# Designing a nanobody against a CsbD-like protein

The target is a CsbD-like domain-containing protein from Pseudomonadota.

Target sequence: MNWNQIEGNWKKFTGKVREKWGDITDDDLDRIAGKRDMLVGHIQEKYGIAQEEAENQVKDWEKSSKIEDWMKSNP

Starting nanobody, numbered sequentially along the chain: QVQLQESGGGLVQTGGSLRLSCKASGRTSSIYVTAWSRQAPGKQREFVASIILAYGSTYYSGSVKGRFTVSRDNAKETVYLQMNDLKPEDSAVYYCAAADRPVNVRKLDKYKYWGRGTQVTVSS

Backbone model:
């Protein structure tokens, strides 16, 4: 999986991130700056869950049809 | 709309075991996480354990870790709390709760749906 598309278009994905993880703030999104491990770490902290669980959520999110369809349409 | 009903409470001796059940009905496919909480007379409600239904991951308060196990049977729409090595301080009304979106799994105020509770009493 190539996270580079999400990182390079981060501002376009922040709304989708907040739709999934509503407790992630705009300030958090600025600090994350499209870095996958930063997103995972913020989910761990905000949601009180283990790293493996946060990884699974991010993995499922990036493979969702909405995210995959966007990635296909915006190479 | 999700309804939750606890069962399995009762009187048990110190060192004994009980298994609680939380049966869900209604829009059960929307449930993200189910938690167990408890409240003893004169005390604040406290987090006990939670399970994220899609992934099966579990989280416990420090006071019950190693003694309690939360589990699920998605086909029966039921979450269980196996309580072993029970102590008098475990005596409380136990509630199950559910959230229909990702929330901090340990923060009880994030849980939208609540059961009516089941009493657990551990005698000396």
């Amino acid at each position: 999986m190539n996270w580079n598309q999400i990182e390079g278009n981060w501002k376009k994905f922040t709304g989708k991130v907040r739709e999934k993880w509503g407790d992630i703030t705009d300030d958090d999104l600025d600090r994350i700056a499209g870095k996958r491990d930063m997103l995972v770490g913020h989910i761990q902290e905000k949601y009180g869950i283990a790293q493996e669980e946060a990884e699974n959520q991010v993995k499922d999110w990036e493979k969702s049809s909405k995210i995959e369809d966007w990635m296909k349409s915006n190479p | 709309q999700v309804q939750l009903q606890e069962s399995g409470g009762g009187l048990v001796q110190t060192g004994g075991s009980l298994r609680l059940s939380c049966k869900a009905s209604g829009r059960t496919s929307s449930i993200y996480v189910t938690a167990w909480s408890r409240q003893a007379p004169g005390k604040q409600r406290e987090f006990v354990a939670s399970i994220i239904l899609a992934y099966g991951s579990t989280y416990y308060s420090g006071s019950v870790k190693g003694r309690f196990t939360v589990s699920r049977d998605n086909a029966k729409e039921t979450v269980y709390l196996q309580m072993n090595d029970l102590k008098p301080e475990d005596s409380a009304v136990y509630y199950c709760a559910a959230a229909d979106r990702p929330v901090n799994v340990r923060k009880l105020d994030k849980y939208k749906y609540w059961g009516r509770g089941t009493q657990v009493t551990v005698s000396s």

All structures and outcomes here are computed predictions about the binding interface, not measurements.

## 1. Y55W and S57D

What do Y55W and S57D, both in CDR2, do to the strength of the complex? They weaken it in the prediction. Neither this variant nor the starting design can be placed reliably on the target, so contacts cannot explain why. The starting design stays.

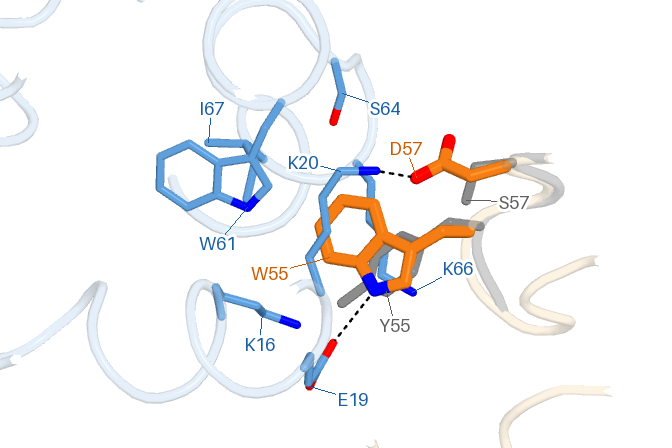
Y55W and S57D, with the old binder laid onto the new pose, old side chains gray, new ones orange, and target residues including Lys20 and Trp61 blue. Here and below, any dashes link polar atoms that lie close in one sampled model; some don't hold up in repeat predictions, and the text doesn't count them.

## 2. Y32F and T58A

With Y32F in CDR1 and T58A in CDR2, does predicted binding drop? No, it climbs sharply, and both replacements are carried forward.

The binder now takes a well-defined position, with its Phe32 against the target's Gln57, while its Ala58 makes no consistent contact. Shedding the tyrosine hydroxyl may make the ring easier to bury, but the two replacements arrive together, so neither can take sole credit.

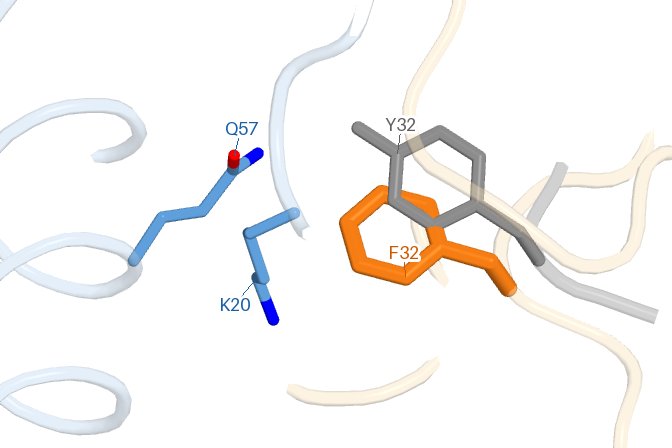
Y32F with the target's Lys20 and Gln57.

## 3. S57T and N104G

Would S57T in CDR2 and N104G in CDR3 help or hurt the interaction? They are predicted to hurt it badly and are dropped.

Before the change, the binder's Ser57 lies against target Glu53 and hydrogen-bonds to it, while its Asn104 bonds to the backbone of target Lys46 and rests on target Tyr47. Afterward, no reliable arrangement emerges. Glycine removes the amide and probably loosens the loop, and threonine's extra methyl may fit poorly.

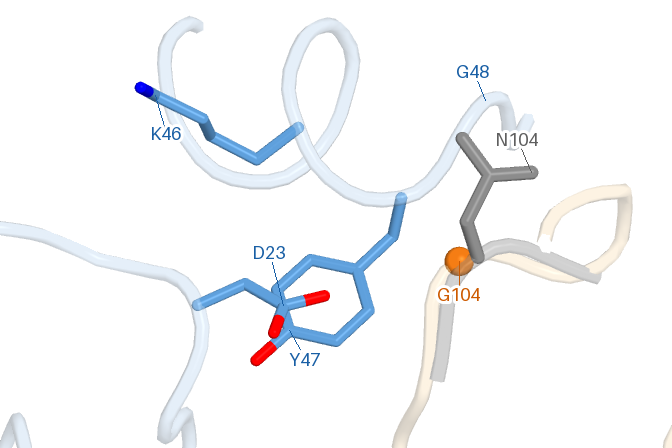
N104G with the target's Asp23, Lys46, Tyr47 and Gly48.

## 4. P102E and V103F

Do the CDR3 replacements P102E and V103F damage binding? They do: modelled binding suffers severely, and neither is kept.

The binder's Pro102 nestles against the target's Lys20, Trp21 and Tyr47, and its Val103 only grazes that tyrosine. The variant's placement is uncertain. A rigid, nonpolar proline plausibly suits this largely aromatic patch better than a charged glutamate, and phenylalanine may be too bulky next door.

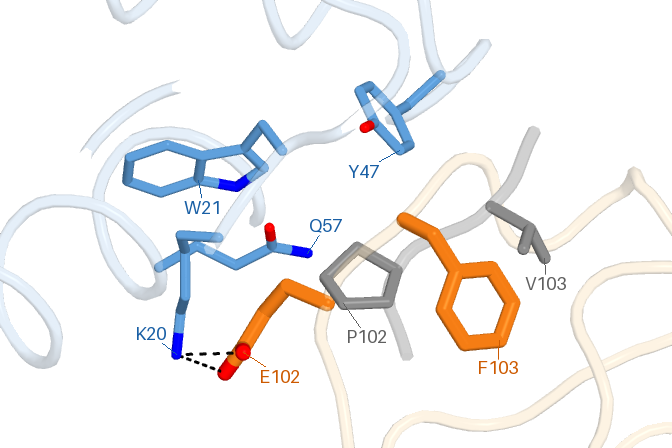
P102E and V103F with the target's Lys20, Trp21, Tyr47 and Gln57.

## 5. Y55F and V105Y

Would Y55F in CDR2 and V105Y in CDR3 leave the nanobody binding any differently from the best design so far? Yes, far more weakly by prediction, so both are discarded.

The binder's Tyr55 lies against target Asn56 and Asp60, hydrogen-bonding to the latter. Its Val105 forms a backbone-to-backbone hydrogen bond with target Tyr47 and leans on target Ile49. The variant has no dependable fit, perhaps because phenylalanine lacks the hydroxyl or because a large ring disturbs the backbone pairing.

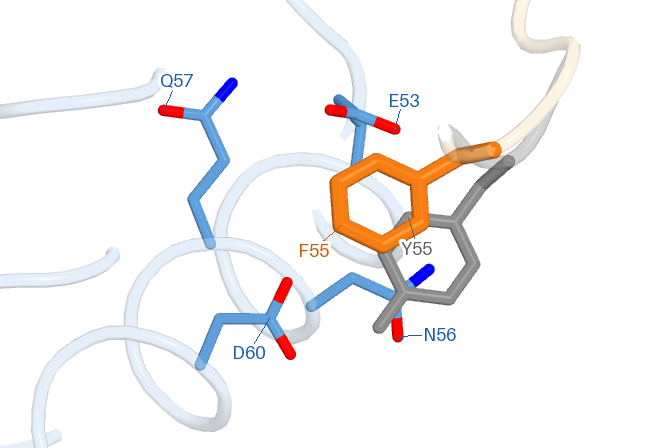
Y55F with the target's Glu53, Asn56, Gln57 and Asp60.

## 6. P102A and K110Y

What do P102A and K110Y in CDR3 do to the complex? They greatly reduce its computed strength and are set aside.

The binder's Lys110 only brushes target Asp23 at this stage, whereas its Pro102 sits against target Lys20, Trp21 and Tyr47. The variant cannot be positioned reliably. Alanine brings no charge, so this step and step 4 together hint that the proline ring itself matters, though neither isolates it.

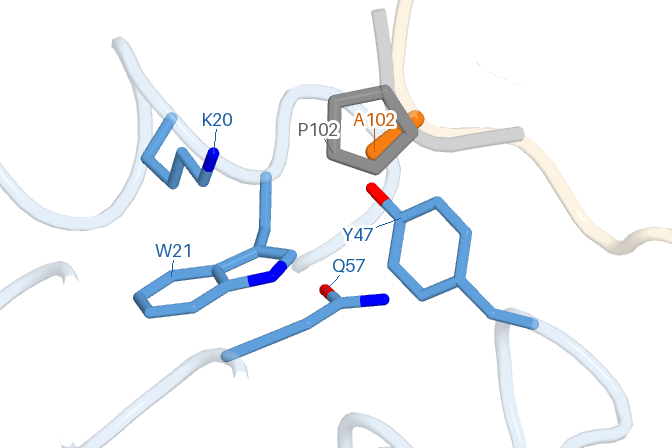
P102A with the target's Lys20, Trp21, Tyr47 and Gln57.

## 7. I52R and N104W

Does predicted binding fall with I52R in CDR2 and N104W in CDR3? Yes, steeply, and the best design so far stands.

The binder's Ile52 rests against target Glu53, so arginine might seem a natural partner, yet no clear binding arrangement survives. Arginine may be too long here, or tryptophan may crowd the spot where the binder's Asn104 meets the backbone of target Lys46.

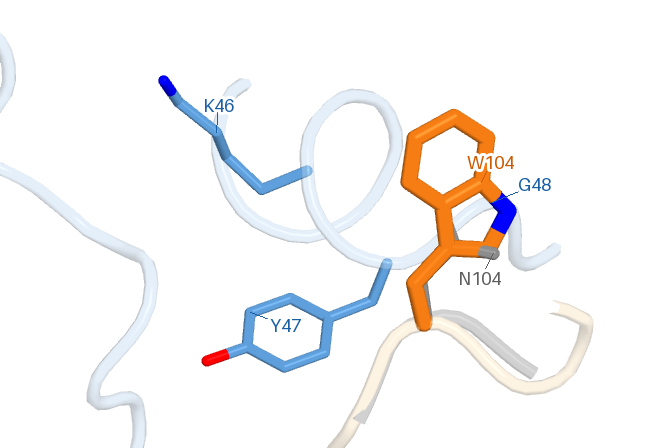
N104W with the target's Lys46, Tyr47 and Gly48.

## 8. T34V and A54K

Would T34V in CDR1 and A54K in CDR2 help or hurt? They help predicted binding greatly, and both join the best design so far.

The binder's Ala54 has no lasting contact, but the longer, positively charged Lys54 reaches target Asp60 and forms a salt bridge. That is the likeliest source of the gain. Binder position 34 has no steady target partner before or after, although valine could help indirectly.

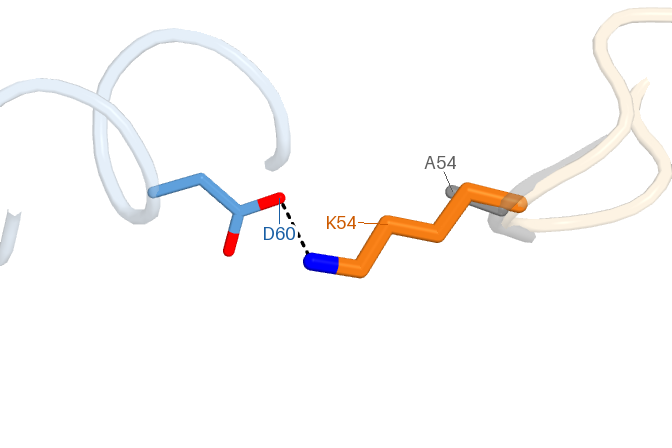
A54K with the target's Asp60.

## 9. F32G and I52R

Is binding damaged by F32G in CDR1 and I52R in CDR2? It is, heavily, according to the prediction, and both are rejected.

The binder's Phe32 and Ile52 supply nonpolar surfaces against target Gln57 and Glu53, respectively, and without them its position becomes uncertain. Glycine removes the ring altogether. Arginine's second appearance in a large loss suggests that an opposite charge nearby cannot substitute for fit.

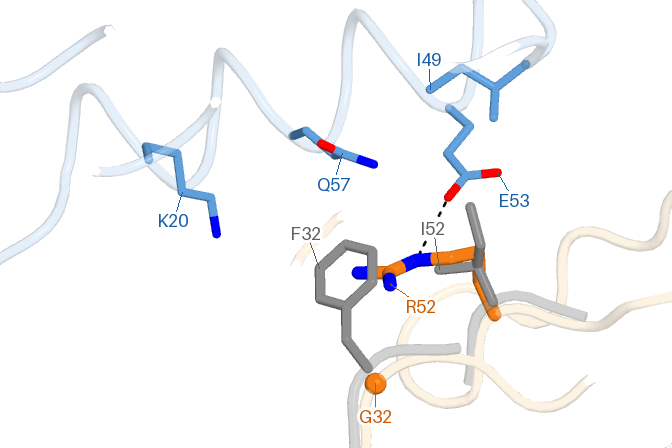
I52R and F32G with the target's Lys20, Ile49, Glu53 and Gln57.

## 10. K54T and Y55G

Would K54T and Y55G in CDR2 change how the nanobody binds? Yes, it is expected to bind more weakly, so neither stays.

The binder loses the Lys54 salt bridge and Tyr55 hydrogen bond to target Asp60, along with the ring's contact with target Asn56 and Asp60. Threonine and glycine find no regular partners, probably because they lack the reach.

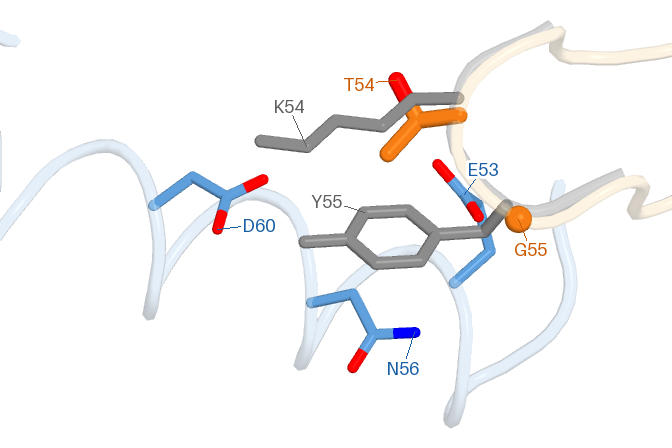
Y55G and K54T with the target's Glu53, Asn56 and Asp60.

## 11. F32Y and Y59F

How do F32Y in CDR1 and Y59F in CDR2 affect the strength of the complex? They weaken it greatly in the model and are not adopted.

One hydroxyl returns to the binder ring that meets target Gln57. Another leaves the binder's Tyr59, which lies on target Ile49 and hydrogen-bonds to the backbone of target Ala50. The variant has no trustworthy placement, like the earlier Tyr32 designs, but either replacement could be responsible.

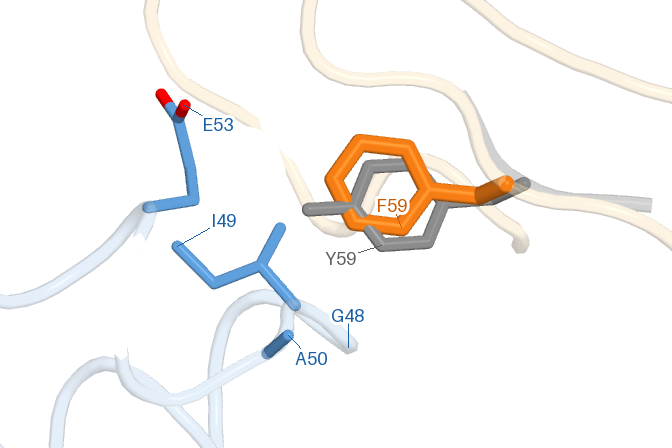
Y59F with the target's Gly48, Ile49, Ala50 and Glu53.

## 12. K54N and V103M

With K54N in CDR2 and V103M in CDR3, does computed binding drop? Yes, by a wide margin, and the pair is left behind.

The binder's Asn54 still hydrogen-bonds to target Asp60, but a neutral amide cannot form a salt bridge. Its Met103 skims target Tyr47, as valine does, and also target Asp23. Step 10 loses the same bridge at less cost, so methionine may carry a penalty that the contacts do not show.

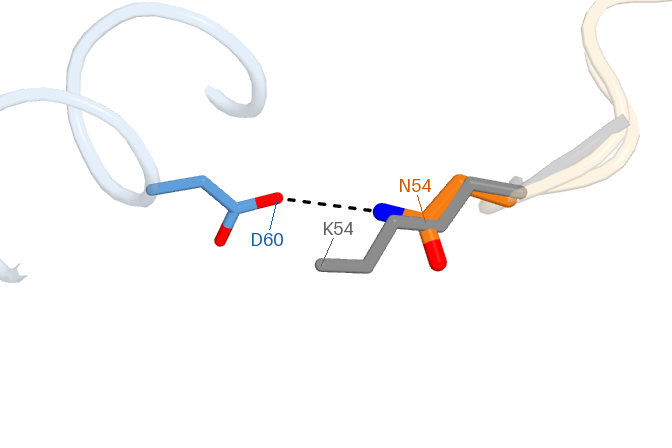
K54N with the target's Asp60.

## 13. N104G and K110W

Do N104G and K110W in CDR3 help or hurt the interaction? They hurt it in the prediction, and neither is retained.

In the best design so far, Lys110 forms a salt bridge with target Asp23, which uncharged tryptophan merely brushes. The binder's Gly104 trades asparagine's hydrogen bond to target Lys46 and close fit against target Tyr47 for glancing contacts with those residues and Asp23. Both losses plausibly contribute.

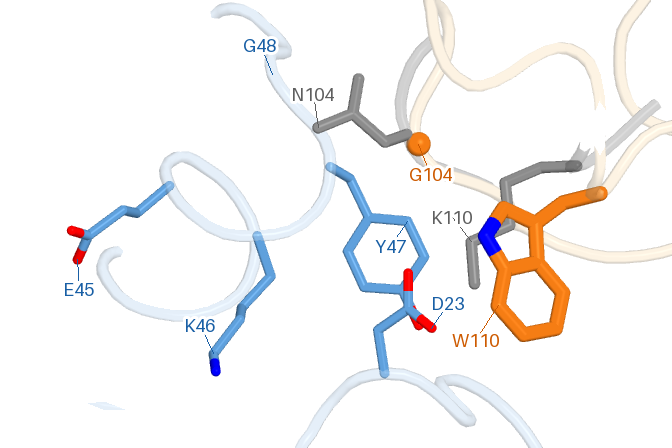
N104G and K110W with the target's Asp23, Lys46 and Tyr47.

## 14. S57T and Y59F

Do S57T and Y59F in CDR2 harm binding? They do: predicted binding suffers greatly, and both are dropped.

The binder's Thr57 keeps serine's contacts with target Glu53. Its Phe59 still rests on target Ile49 but loses the hydrogen bond to the backbone of target Ala50. That missing bond is the clearest suspect, though threonine is not ruled out. The binder's Tyr55 gains contact with target Glu53 and a bond to the backbone of target Asn56, apparently without compensating.

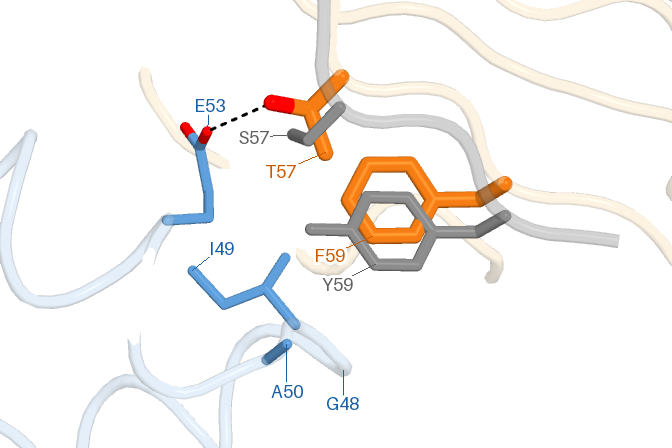
Y59F and S57T with the target's Gly48, Ile49, Ala50 and Glu53.

## 15. Y55F and N104M

Would Y55F in CDR2 and N104M in CDR3 make binding any different from the best design so far? Yes, it is modelled as weaker, so nothing is carried forward.

The binder's Phe55 lies against target Glu53, Asn56 and Gln57 but no longer hydrogen-bonds to target Asp60. Its Met104 loses the bond to target Lys46 and makes only faint contacts. Elsewhere, binder Lys54 settles against Asp60, and binder Arg101 bonds to the backbone of target Glu19. The original polar contacts seem to outweigh these gains.

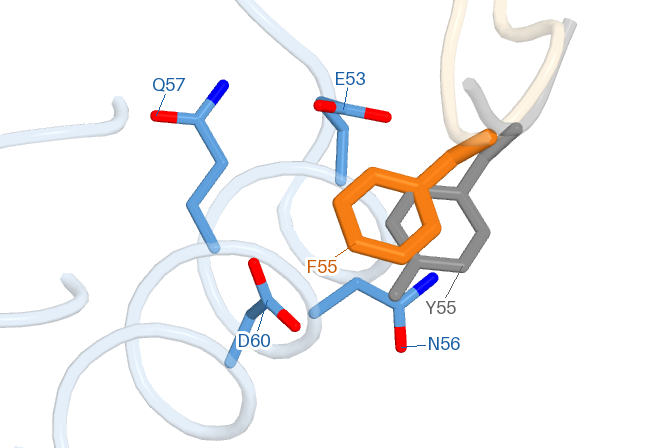
Y55F with the target's Glu53, Asn56, Gln57 and Asp60.

## 16. Y55T and Y59L

What do Y55T and Y59L in CDR2 do to the complex? They sharply lower its predicted strength and are discarded.

The binder's Thr55 keeps contact with target Asn56 but gives up target Asp60, instead touching and hydrogen-bonding to target Glu53. The binder's Ser57 loses its own bond to that glutamate, possibly through competition. Its Leu59 only grazes target Gly48 and Ile49 and makes no bond to target Ala50.

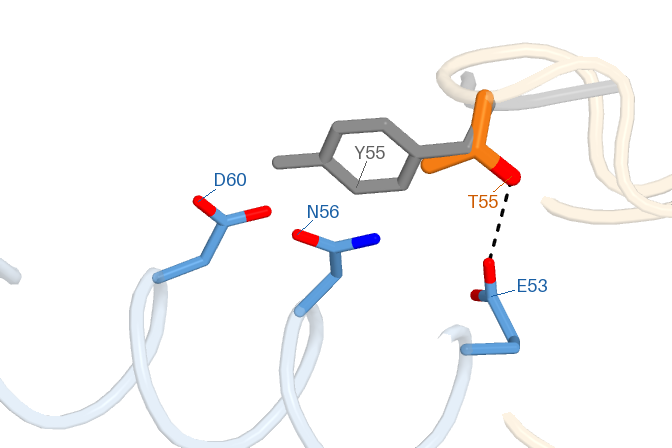
Y55T with the target's Glu53, Asn56 and Asp60.

## What this target wants from a binder

The best design overall comes from step 8 and carries Y32F, T34V, A54K and T58A. It has a confidently modelled interface and is predicted to bind far better than the start.

Final sequence: QVQLQESGGGLVQTGGSLRLSCKASGRTSSIFVVAWSRQAPGKQREFVASIILKYGSAYYSGSVKGRFTVSRDNAKETVYLQMNDLKPEDSAVYYCAAADRPVNVRKLDKYKYWGRGTQVTVSS

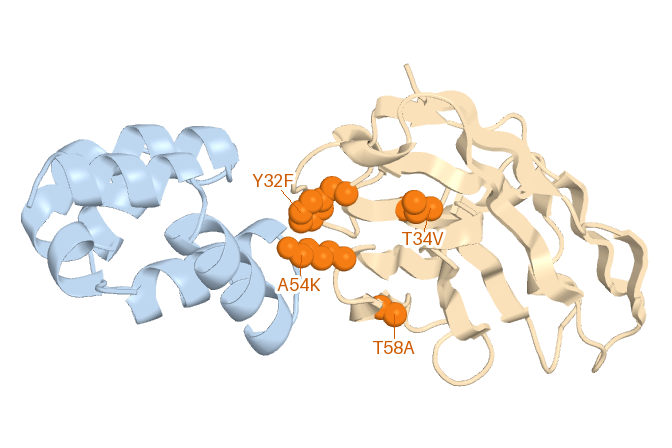
The whole final complex, with the target pale blue, the binder pale orange, and side chains that differ from the start as orange spheres.

Along the target helix bearing Glu53, Asn56, Gln57 and Asp60, the predictions favor polar partners alongside nonpolar support. The binder's Lys54 and Tyr55 offer a positive charge and a hydroxyl-bearing ring to Asp60, its small Ser57 and branched Ile52 meet Glu53, and its Phe32 lays a plain ring against Gln57.

Around the neighboring target loop, they favor binder residues that hydrogen-bond to the backbone while resting on side chains: aromatic Tyr59, polar Asn104 and compact Val105. The binder's rigid Pro102 fits against target Lys20, Trp21 and Tyr47, and its positive Lys110 pairs with target Asp23.

They disfavor neutralizing these lysines, stripping the tyrosine hydroxyls, replacing the proline, cutting contact residues down to glycine, and adding bulk at binder positions 52 and 103 to 105. Because every step changes two residues, each single-position preference remains an inference.